# Minibinder mutations against a putative septum-promoting GTP-binding protein

The target is a putative septum-promoting GTP-binding protein from fungi, possibly a single domain of it.

Target sequence: MEKSIIIRNTEIIFSIWDLGGQKEFVSMLPLVCNEAVALLFTFDLTRKATLNNIKEWYRQARGMNKHAVPLLIGTKYDEFVRFSEKDQEEVTKQARKYARAMRAPLIFCSTAESINIQKIYKIVFAKAFDLECSIPEITETGAPILEYKYC

Starting binder sequence: MKKITIYQIDLLKGKIYKREVLNEEEFKEVVKEFEKNPDYKNRELFDFKDKKGDPVYIPSYLPEDLKKFLQ

Predicted starting complex, target first:
């Protein structure tokens, strides 16, 4: 297999979403996105507004790279788990809707508690190399979501 | 003939090297190379299967590499 993989997706995707979705970061996409094998679209689980921006960023990133594997990553799960059950259900439902439309795996993670961090790499590699992945999904609302088999 | 595929990823060069080994003894020699190489020290091989069920190995990345960009 002769696929070239460039692991710069965190640099590209992280810059777009961690800086509040400002236009200035969108203009940097063309320089970096063209060579990416995977695009990580990250949002802050504790700030629902960051999820609202993902549809526009996906359109722009996909316009520049139509072959990269997209992933939808919700960060700060360790804080999100303390939200009310109703608020968690609302964010999770919306995140699933976007992930399904993007045909992208949905992963909730926490850097503070190292939740699902290594699994992001595994899923990226499995999708990029067209390999079977046996990681058990986590689909219950309130748990650290890991859904990837539908795409 | 049963093959074990190992991908070696050089992030600095943006290159992927494919290596195929024919048996467990050769695989152990590759693991020894990883243990001695600073670029791969303390890295594990993620094990996957291709569509035929044959094993494929890809080096794990340290969580800190990804945490840096997620936080």
């Amino acid at each position: 297999m002769e696929k070239s993989i460039i692991i710069r997706n965190t640099e590209i995707i992280f810059s777009i979403w961690d800086l509040g979705g400002q236009k200035e970061f969108v203009s940097m996409l063309p320089l970096v996105c063209n060579e990416a094998v995977a695009l990580l679209f990250t949002f802050d689980l504790t700030r629902k507004a960051t999820l609202n921006n993902i549809k526009e960023w996906y359109r722009q990133a996909r316009g520049m790279n139509k072959h990269a594997v997209p992933l939808l990553i919700g960060t700060k799960y360790d804080e999100f788990v303390r939200f009310s059950e109703k608020d968690q259900e609302e964010v999770t439902k919306q995140a699933r809707k976007y992930a399904r439309a993007m045909r992208a795996p949905l992963i909730f993670c926490s850097t503070a508690e190292s939740i699902n961090i290594q699994k992001i790499y595994k899923i990226v590699f499995a999708k990029a190399f067209d390999l079977e992945c046996s990681i058990p999904e986590i689909t219950e609302t309130g748990a650290p979501i890991l859904e990837y088999k539908y795409c | 003939m049963k093959k074990i595929t190992i991908y070696q990823i050089d992030l600095l060069k943006g290159k992927i090297y494919k290596r195929e080994v024919l048996n467990e003894e050769e695989f152990k020699e590759v693991v020894k190379e990883f243990e001695k190489n600073p670029d791969y020290k303390n890295r594990e091989l993620f094990d996957f299967k291709d569509k035929k069920g044959d094993p494929v190995y890809i080096p794990s990345y340290l969580p800190e590499d990804l945490k840096k960009f997620l936080q």

All structures and binding effects described here are computed predictions, and none has been measured.

## Y7R/L62V/Q71Y

The Y7R/L62V/Q71Y mutant is predicted to fall far short of the starting binder, which remains the working design. Binder Tyr7, on the first strand, rests against target Phe129, while loop residues Leu62 and Gln71 only graze target Gln118 and Asp18, respectively. The mutant cannot be placed reliably on the target. Replacing an aromatic ring with a charged arginine may spoil the fit against Phe129, but the mutations are not tested separately.

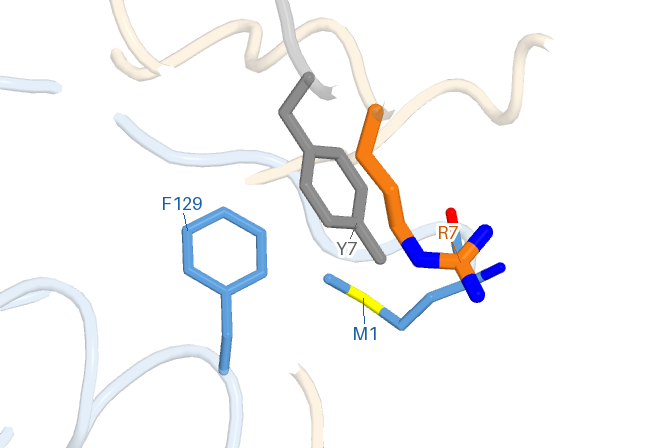
Y7R near target Met1 and Phe129, with the mutant laid onto the earlier pose, the old side chain in gray, the new one in orange and target residues in blue. These views use one predicted model apiece and draw its polar contacts as dashes; some don't hold up in repeat predictions, and the text doesn't count them.

## D50K/D65L/K67L

The D50K/D65L/K67L mutant is expected to bind much less avidly than the working design. Binder Asp50, on the third strand, and Asp65, on the second helix, make only marginal contact. Lys67, on the same helix, hydrogen-bonds to target Ser114 and the backbone of Thr111, which a leucine side chain cannot do. That loss may contribute, though no dependable complex emerges to show it.

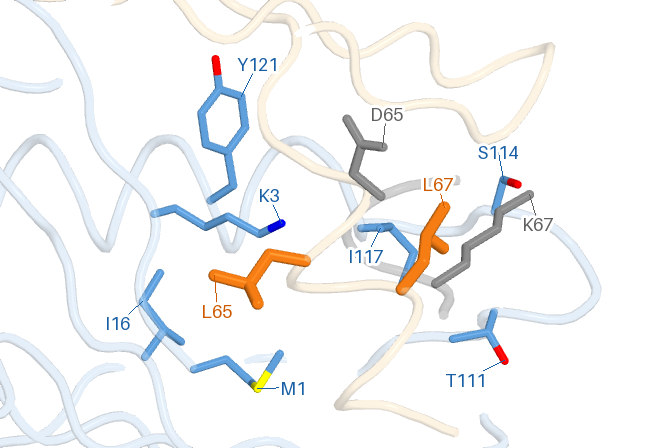
K67L and D65L, with target residues including Ile16, Thr111, Ser114, Ile117 and Tyr121.

## K41E

According to the prediction, K41E makes the binder worse at holding the target. Neither lysine nor glutamate at this loop position keeps contact with the target. The binder nevertheless shifts, and its Lys67 loses the hydrogen bond to the backbone of target Thr111. Any effect of the charge reversal appears indirect.

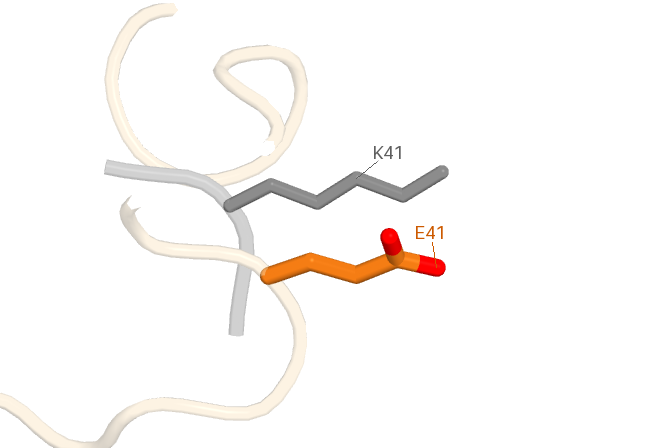
K41E, with no target residue close enough to be drawn.

## I16V/L62I/F69L

After I16V/L62I/F69L, the binder is predicted to bind more tightly, and this mutant becomes the working design. On the binder's second strand, Val16 keeps the contact Ile16 had with target Phe129 and adds Ile12. In the loop, Ile62 lies against target Ile117, Gln118 and Tyr121, where Leu62 only brushed Gln118. On the second helix, Leu69 meets target Asp18 more fully than Phe69 did.

The binder also repositions. Its Glu44 gains a hydrogen bond to target Gln118, and its Asp47 gains a backbone hydrogen bond and a salt bridge with target Lys122. In exchange, binder Tyr61 gives up its backbone bond to Gln118 and its packing against Tyr121, and binder Leu66 leaves target Ile117. Smaller or differently branched hydrophobic side chains may let the surfaces seat better, but no single mutation can be credited.

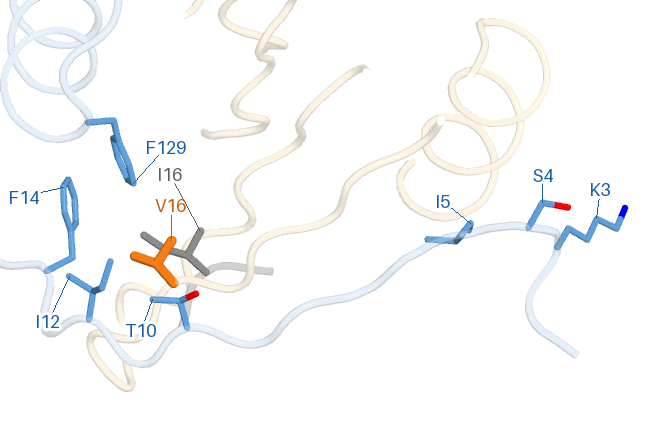
I16V, with target residues including Thr10, Ile12, Phe14 and Phe129.

## L70F

Once L70F is made, the binder is expected to grip the target more loosely than the working design does. Binder Leu70, on the second helix, sits against target Ile73 and Ile117. Phenylalanine keeps these, also reaches target Ile16, Leu40, Thr42, Cys109, Ile120 and Tyr121, and forms a backbone hydrogen bond to Thr111.

The pose moves, however. Binder Leu66 gains a backbone bond to target Tyr121, but binder Ser60 and Tyr61 lose their hydrogen bonds to that residue, and Glu44 loses its bond to target Gln118. The ring seems to fill its pocket at the expense of the neighbouring interface.

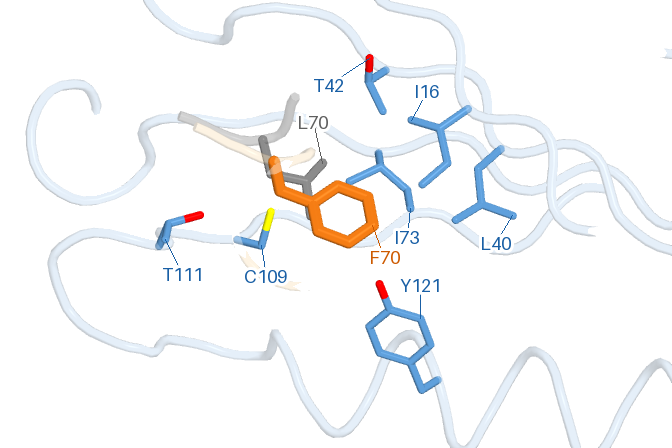
L70F among target Ile16, Leu40, Thr42, Ile73, Cys109, Thr111 and Tyr121.

## R19Q

The predicted verdict on R19Q is weaker binding. Binder Arg19, on the second strand, just skims target Ile6, and glutamine has no lasting contact. Elsewhere, binder Leu66 picks up target Ile16, while Ser60 loses its hydrogen bond to target Tyr121. The slight contact at position 19 does little to explain the decline.

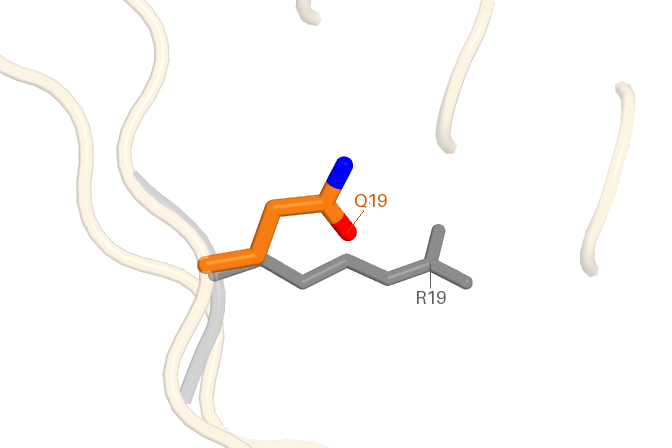
R19Q, with the old binder laid onto the new pose and no target residue near enough to be drawn.

## R19M

R19M is predicted to underperform the working design. Methionine trades the arginine's faint contact with target Ile6 for hydrophobic packing against Ile5, but the bond from binder Ser60 to target Tyr121 again disappears. Both replacements remove a positive charge, so arginine may matter indirectly, perhaps by supporting the binder's own structure.

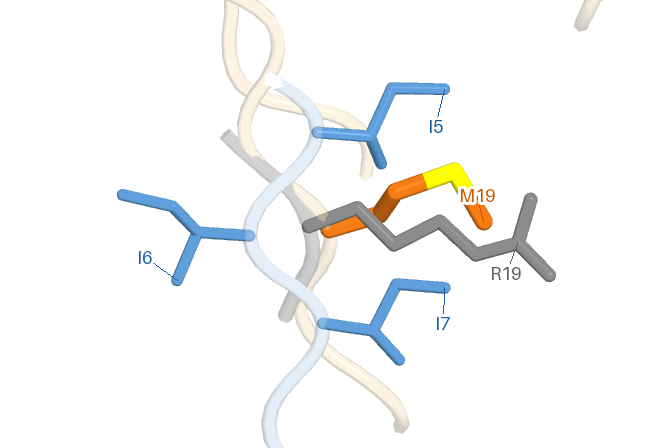
R19M beside target Ile5, Ile6 and Ile7.

## K15R/F46M/Y61R

The K15R/F46M/Y61R mutant is expected to bind far less avidly than the working design. On the binder's second strand, Arg15 forms a salt bridge with target Glu11, which Lys15 hardly reached. On the third strand, Met46 keeps target Lys122 and Phe125 but lacks the contact Phe46 had with Tyr121. In the loop, Arg61 loses the backbone bond that Tyr61 made to Tyr121.

Binder Ser60 also lets go of target Tyr121, Val16 of Ile12, and Phe48 of Phe125. The new salt bridge apparently cannot make up for the contacts lost along the target helix bearing Tyr121 and Phe125.

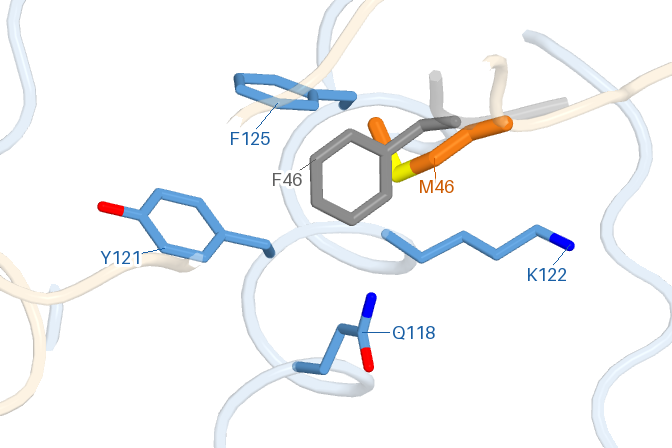
F46M facing target Gln118, Tyr121, Lys122 and Phe125.

## F46W

According to the prediction, F46W makes the binder much worse at holding the target. Tryptophan retains the contacts of binder Phe46 with target Tyr121, Lys122 and Phe125, and adds Gln118. Yet the binder shifts: its Asp47 loses the backbone bond to target Lys122, Phe48 comes off Phe125, and Ser60 no longer bonds to Tyr121. The larger ring probably displaces its neighbours. Together with the methionine mutant, this suggests a site that suits the size and shape of phenylalanine.

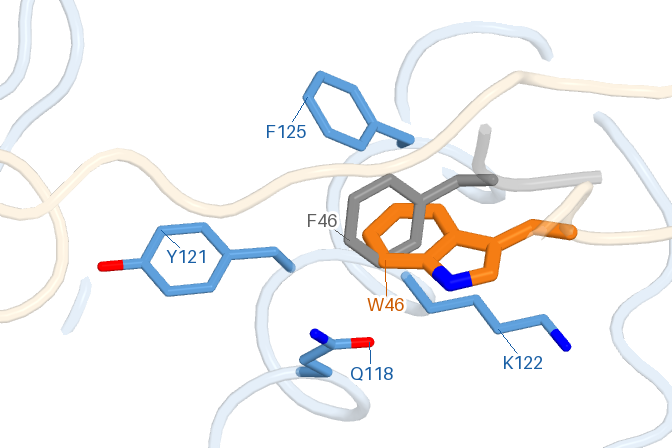
F46W against target Gln118, Tyr121, Lys122 and Phe125.

## Y7H/E26K/E44N

After Y7H/E26K/E44N, the binder is predicted to bind far more loosely. Binder Tyr7 covers target Phe129, and Glu44, on the third strand, touches and hydrogen-bonds to target Gln118. Glu26, on the first helix, has no persistent contact. Histidine offers a smaller, more polar ring and asparagine a shorter reach, so either could matter, but the mutant's position is too uncertain to tell.

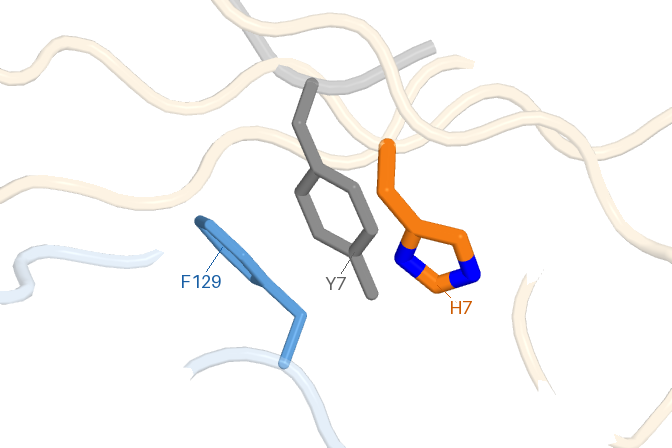
Y7H near target Phe129, with the mutant laid onto the earlier pose.

## K15E

Once K15E is made, the binder is expected to grip the target more tightly, and the mutation is carried into the working design. Binder Lys15 lightly touches target Glu11 and Ile12, whereas Glu15 lightly touches Asn9. The pose adjusts, and binder Phe48 gains contact with target Cys133. Glutamate forms no salt bridge of its own, so the benefit may come from the new seating, which these faint local contacts do not explain.

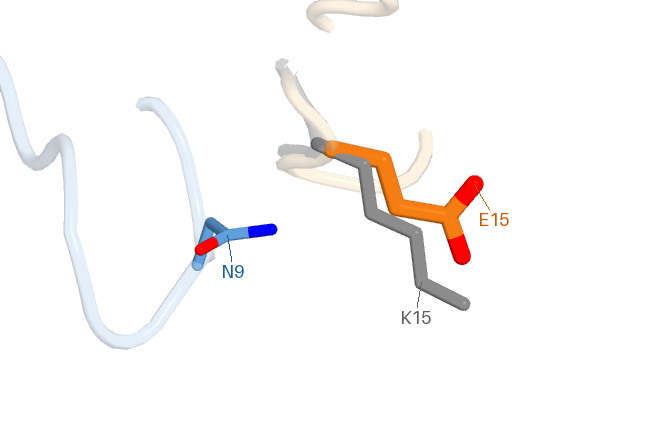
K15E near target Asn9, with the old binder laid onto the new pose.

## E44Q/D50S/Y61P

The predicted verdict on E44Q/D50S/Y61P is much weaker binding. In the working design, binder Glu44 hydrogen-bonds to target Gln118, Asp50 grazes Leu131, and the backbone of Tyr61 bonds to Tyr121. The mutant has no trustworthy docking position. Proline restricts the backbone and may distort the loop at position 61, although the other mutations could also contribute.

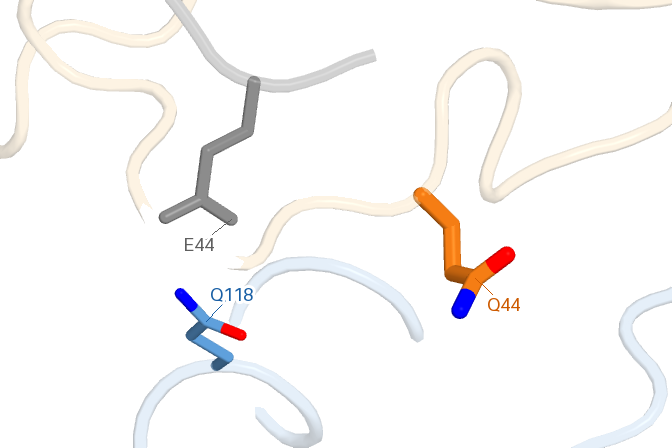
E44Q near target Gln118, with the mutant laid onto the earlier pose.

## E44S/K51Q/L66Y

E44S/K51Q/L66Y is predicted to underperform the working design by a wide margin, and its placement is unresolved. Serine may be too short to preserve the bond from binder Glu44 to target Gln118. Glutamine cannot replace the salt bridge from binder loop residue Lys51 to target Asp130. Tyrosine adds bulk where Leu66, on the binder's second helix, fits against target Ile16 and Tyr121. Any of these could account for the drop.

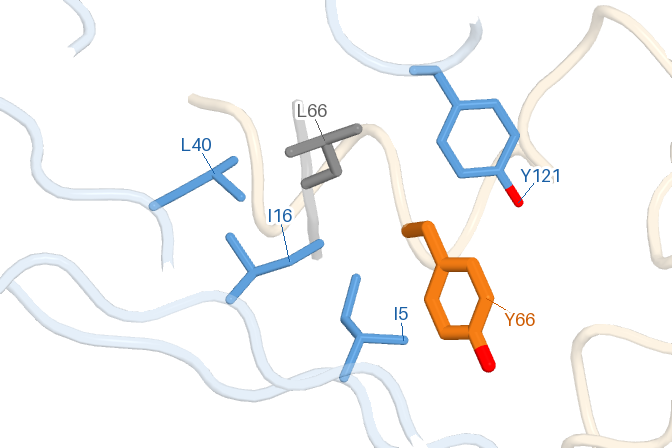
L66Y near target Ile5, Ile16, Leu40 and Tyr121, with the mutant laid onto the earlier pose.

## G14N/K51E/L70Y

The G14N/K51E/L70Y mutant is expected to bind much less avidly than the working design. Binder Gly14, on the second strand, pairs backbone to backbone with target Asn9, and an added side chain may disturb that geometry. Glu51 would face target Asp130 with a like charge. Tyr70 brings a large, polar-tipped ring to where binder Leu70 meets target Ile73, Cys109 and Ile117. With no credible complex predicted, these explanations remain tentative.

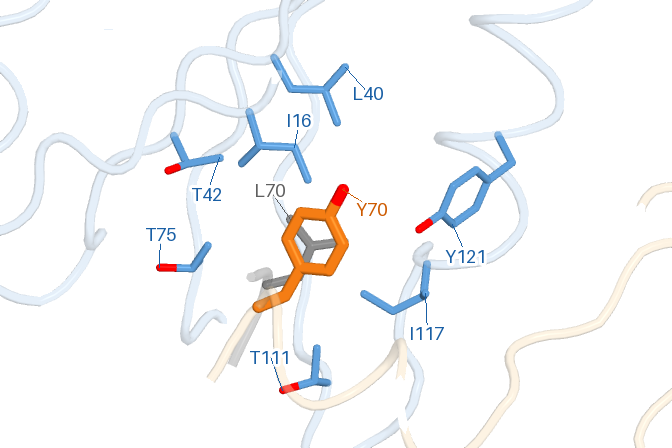
L70Y, with target residues including Leu40, Thr42, Thr75, Ile117 and Tyr121.

## R19Q again

According to the prediction, R19Q also makes the binder worse at holding the target when Glu15 is present. Here neither arginine nor glutamine at position 19 stays in contact with the target. Even so, binder Phe48 loses target Cys133, and binder Ser60 and Tyr61 lose their hydrogen bonds to target Tyr121. This again suggests an indirect role for Arg19.

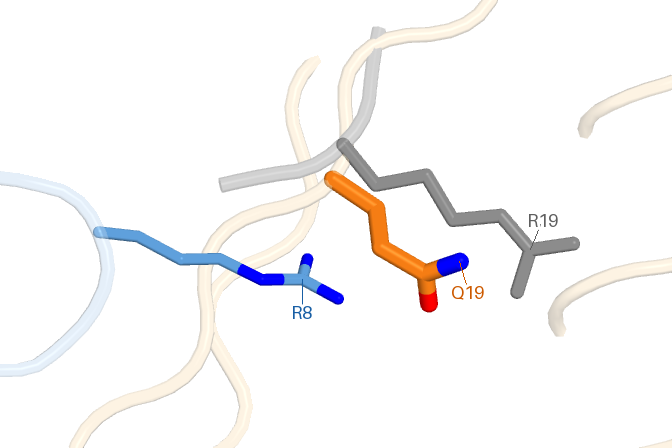
R19Q near target Arg8.

## L70F again

After L70F in the current working design, the binder is predicted to bind more loosely. The ring keeps the leucine's contacts with target Ile73, Cys109 and Ile117, and extends to Leu40, Thr42, Ile120 and Tyr121. As the pose changes, binder Leu11 reaches target Phe125 and Leu66 forms a backbone bond to Tyr121. However, binder Glu44 loses target Gln118, and Ser60 loses both Tyr121 and Phe125. Extra bulk again seems to cost more than it gains.

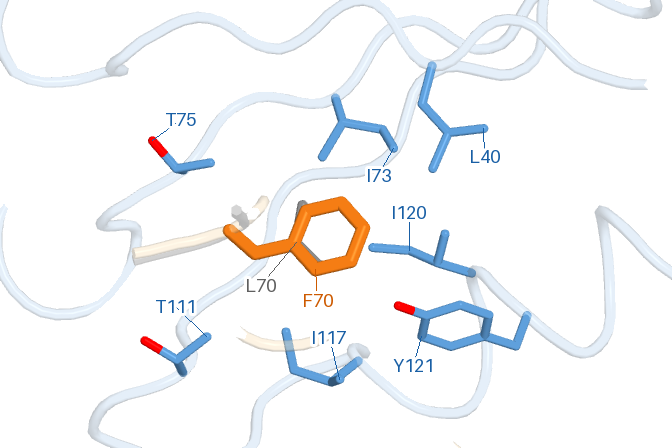
L70F, with target residues including Leu40, Ile73, Ile117, Ile120 and Tyr121.

## K13F

Once K13F is made, the binder is expected to have a looser grip than the working design. This binder loop position has no sustained target contact as either lysine or phenylalanine, so the new hydrophobic ring finds no partner there. The pose shifts, but the contacts offer no explanation for the result.

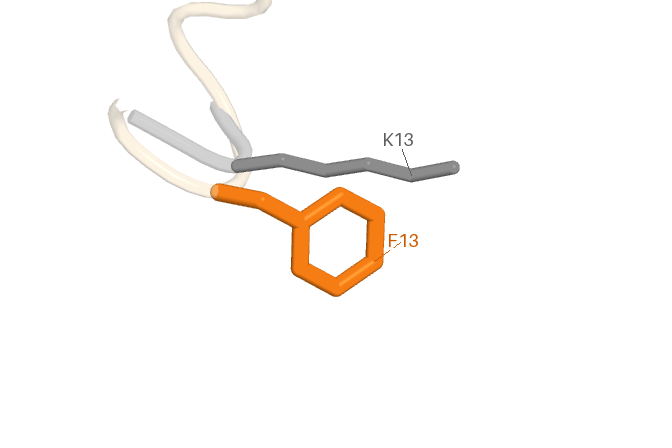
K13F, with no target residue close enough to be drawn.

## F48N/D50Y/I62R

The predicted verdict on F48N/D50Y/I62R is far weaker binding, with no reliable arrangement of the complex. Binder Phe48, on the third strand, nestles among target Lys122, Phe125, Ala126, Leu131 and Cys133. Binder Ile62 lies against target Ile117, Gln118 and Tyr121, while Asp50 scarcely meets Leu131. Putting polar asparagine and charged arginine into these largely hydrophobic sites is a plausible cause, though a contribution from Tyr50 cannot be excluded.

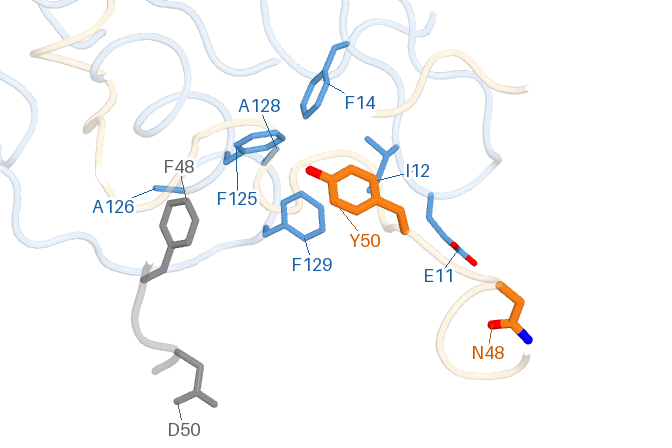
F48N and D50Y near target residues including Ile12, Phe125, Ala126 and Phe129, with the mutant laid onto the earlier pose.

## The final design

The best design overall carries K15E/I16V/L62I/F69L. It is predicted to bind far better than the starting binder, and its interface is modelled with confidence.

Final binder sequence: MKKITIYQIDLLKGEVYKREVLNEEEFKEVVKEFEKNPDYKNRELFDFKDKKGDPVYIPSYIPEDLKKLLQ

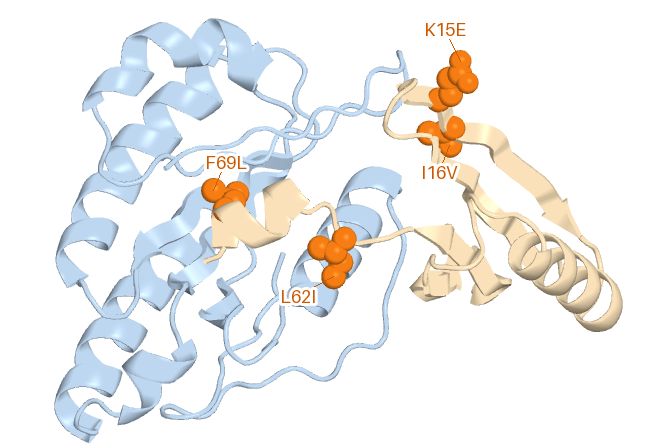
The whole final complex, with the target in pale blue, the binder in pale orange and side chains that differ from the start as orange spheres.

## What this target wants from a binder

The predictions favor hydrophobic coverage of the target helix running from Ile117 to Phe129. Binder Tyr7, Ile9, Val16 and Ile58 gather around target Phe129. Binder Phe46 covers target Tyr121 and Lys122, and Phe48 spans Phe125, Ala126 and the following loop, where binder Val56 also meets Leu131. Medium-sized aliphatic side chains suit the rest: binder Ile62 and Leu66 at target Tyr121, Leu69 at Ile16 and Trp17, and Leu70 at Ile73, Cys109 and Ile117.

They also favor keeping the surrounding polar contacts: binder Glu44 with target Gln118, Asp47 with Lys122, Lys51 with Asp130, and the backbone pairings of Gly14 with Asn9 and Lys49 with Glu132. The hydrogen bond from binder Ser60 to target Tyr121 deserves attention, since many mutants predicted to be weaker lose it. Away from the main contacts, the predictions prefer glutamate to lysine at binder position 15 and favor retaining Lys13, Arg19 and Lys41.

The clearest thing to avoid is extra bulk at binder positions 46 and 70, where larger rings touch more of the target but disrupt contacts nearby. Polar or charged replacements at hydrophobic positions 7, 48 and 62 also look unfavorable, though that evidence comes only from combined mutations.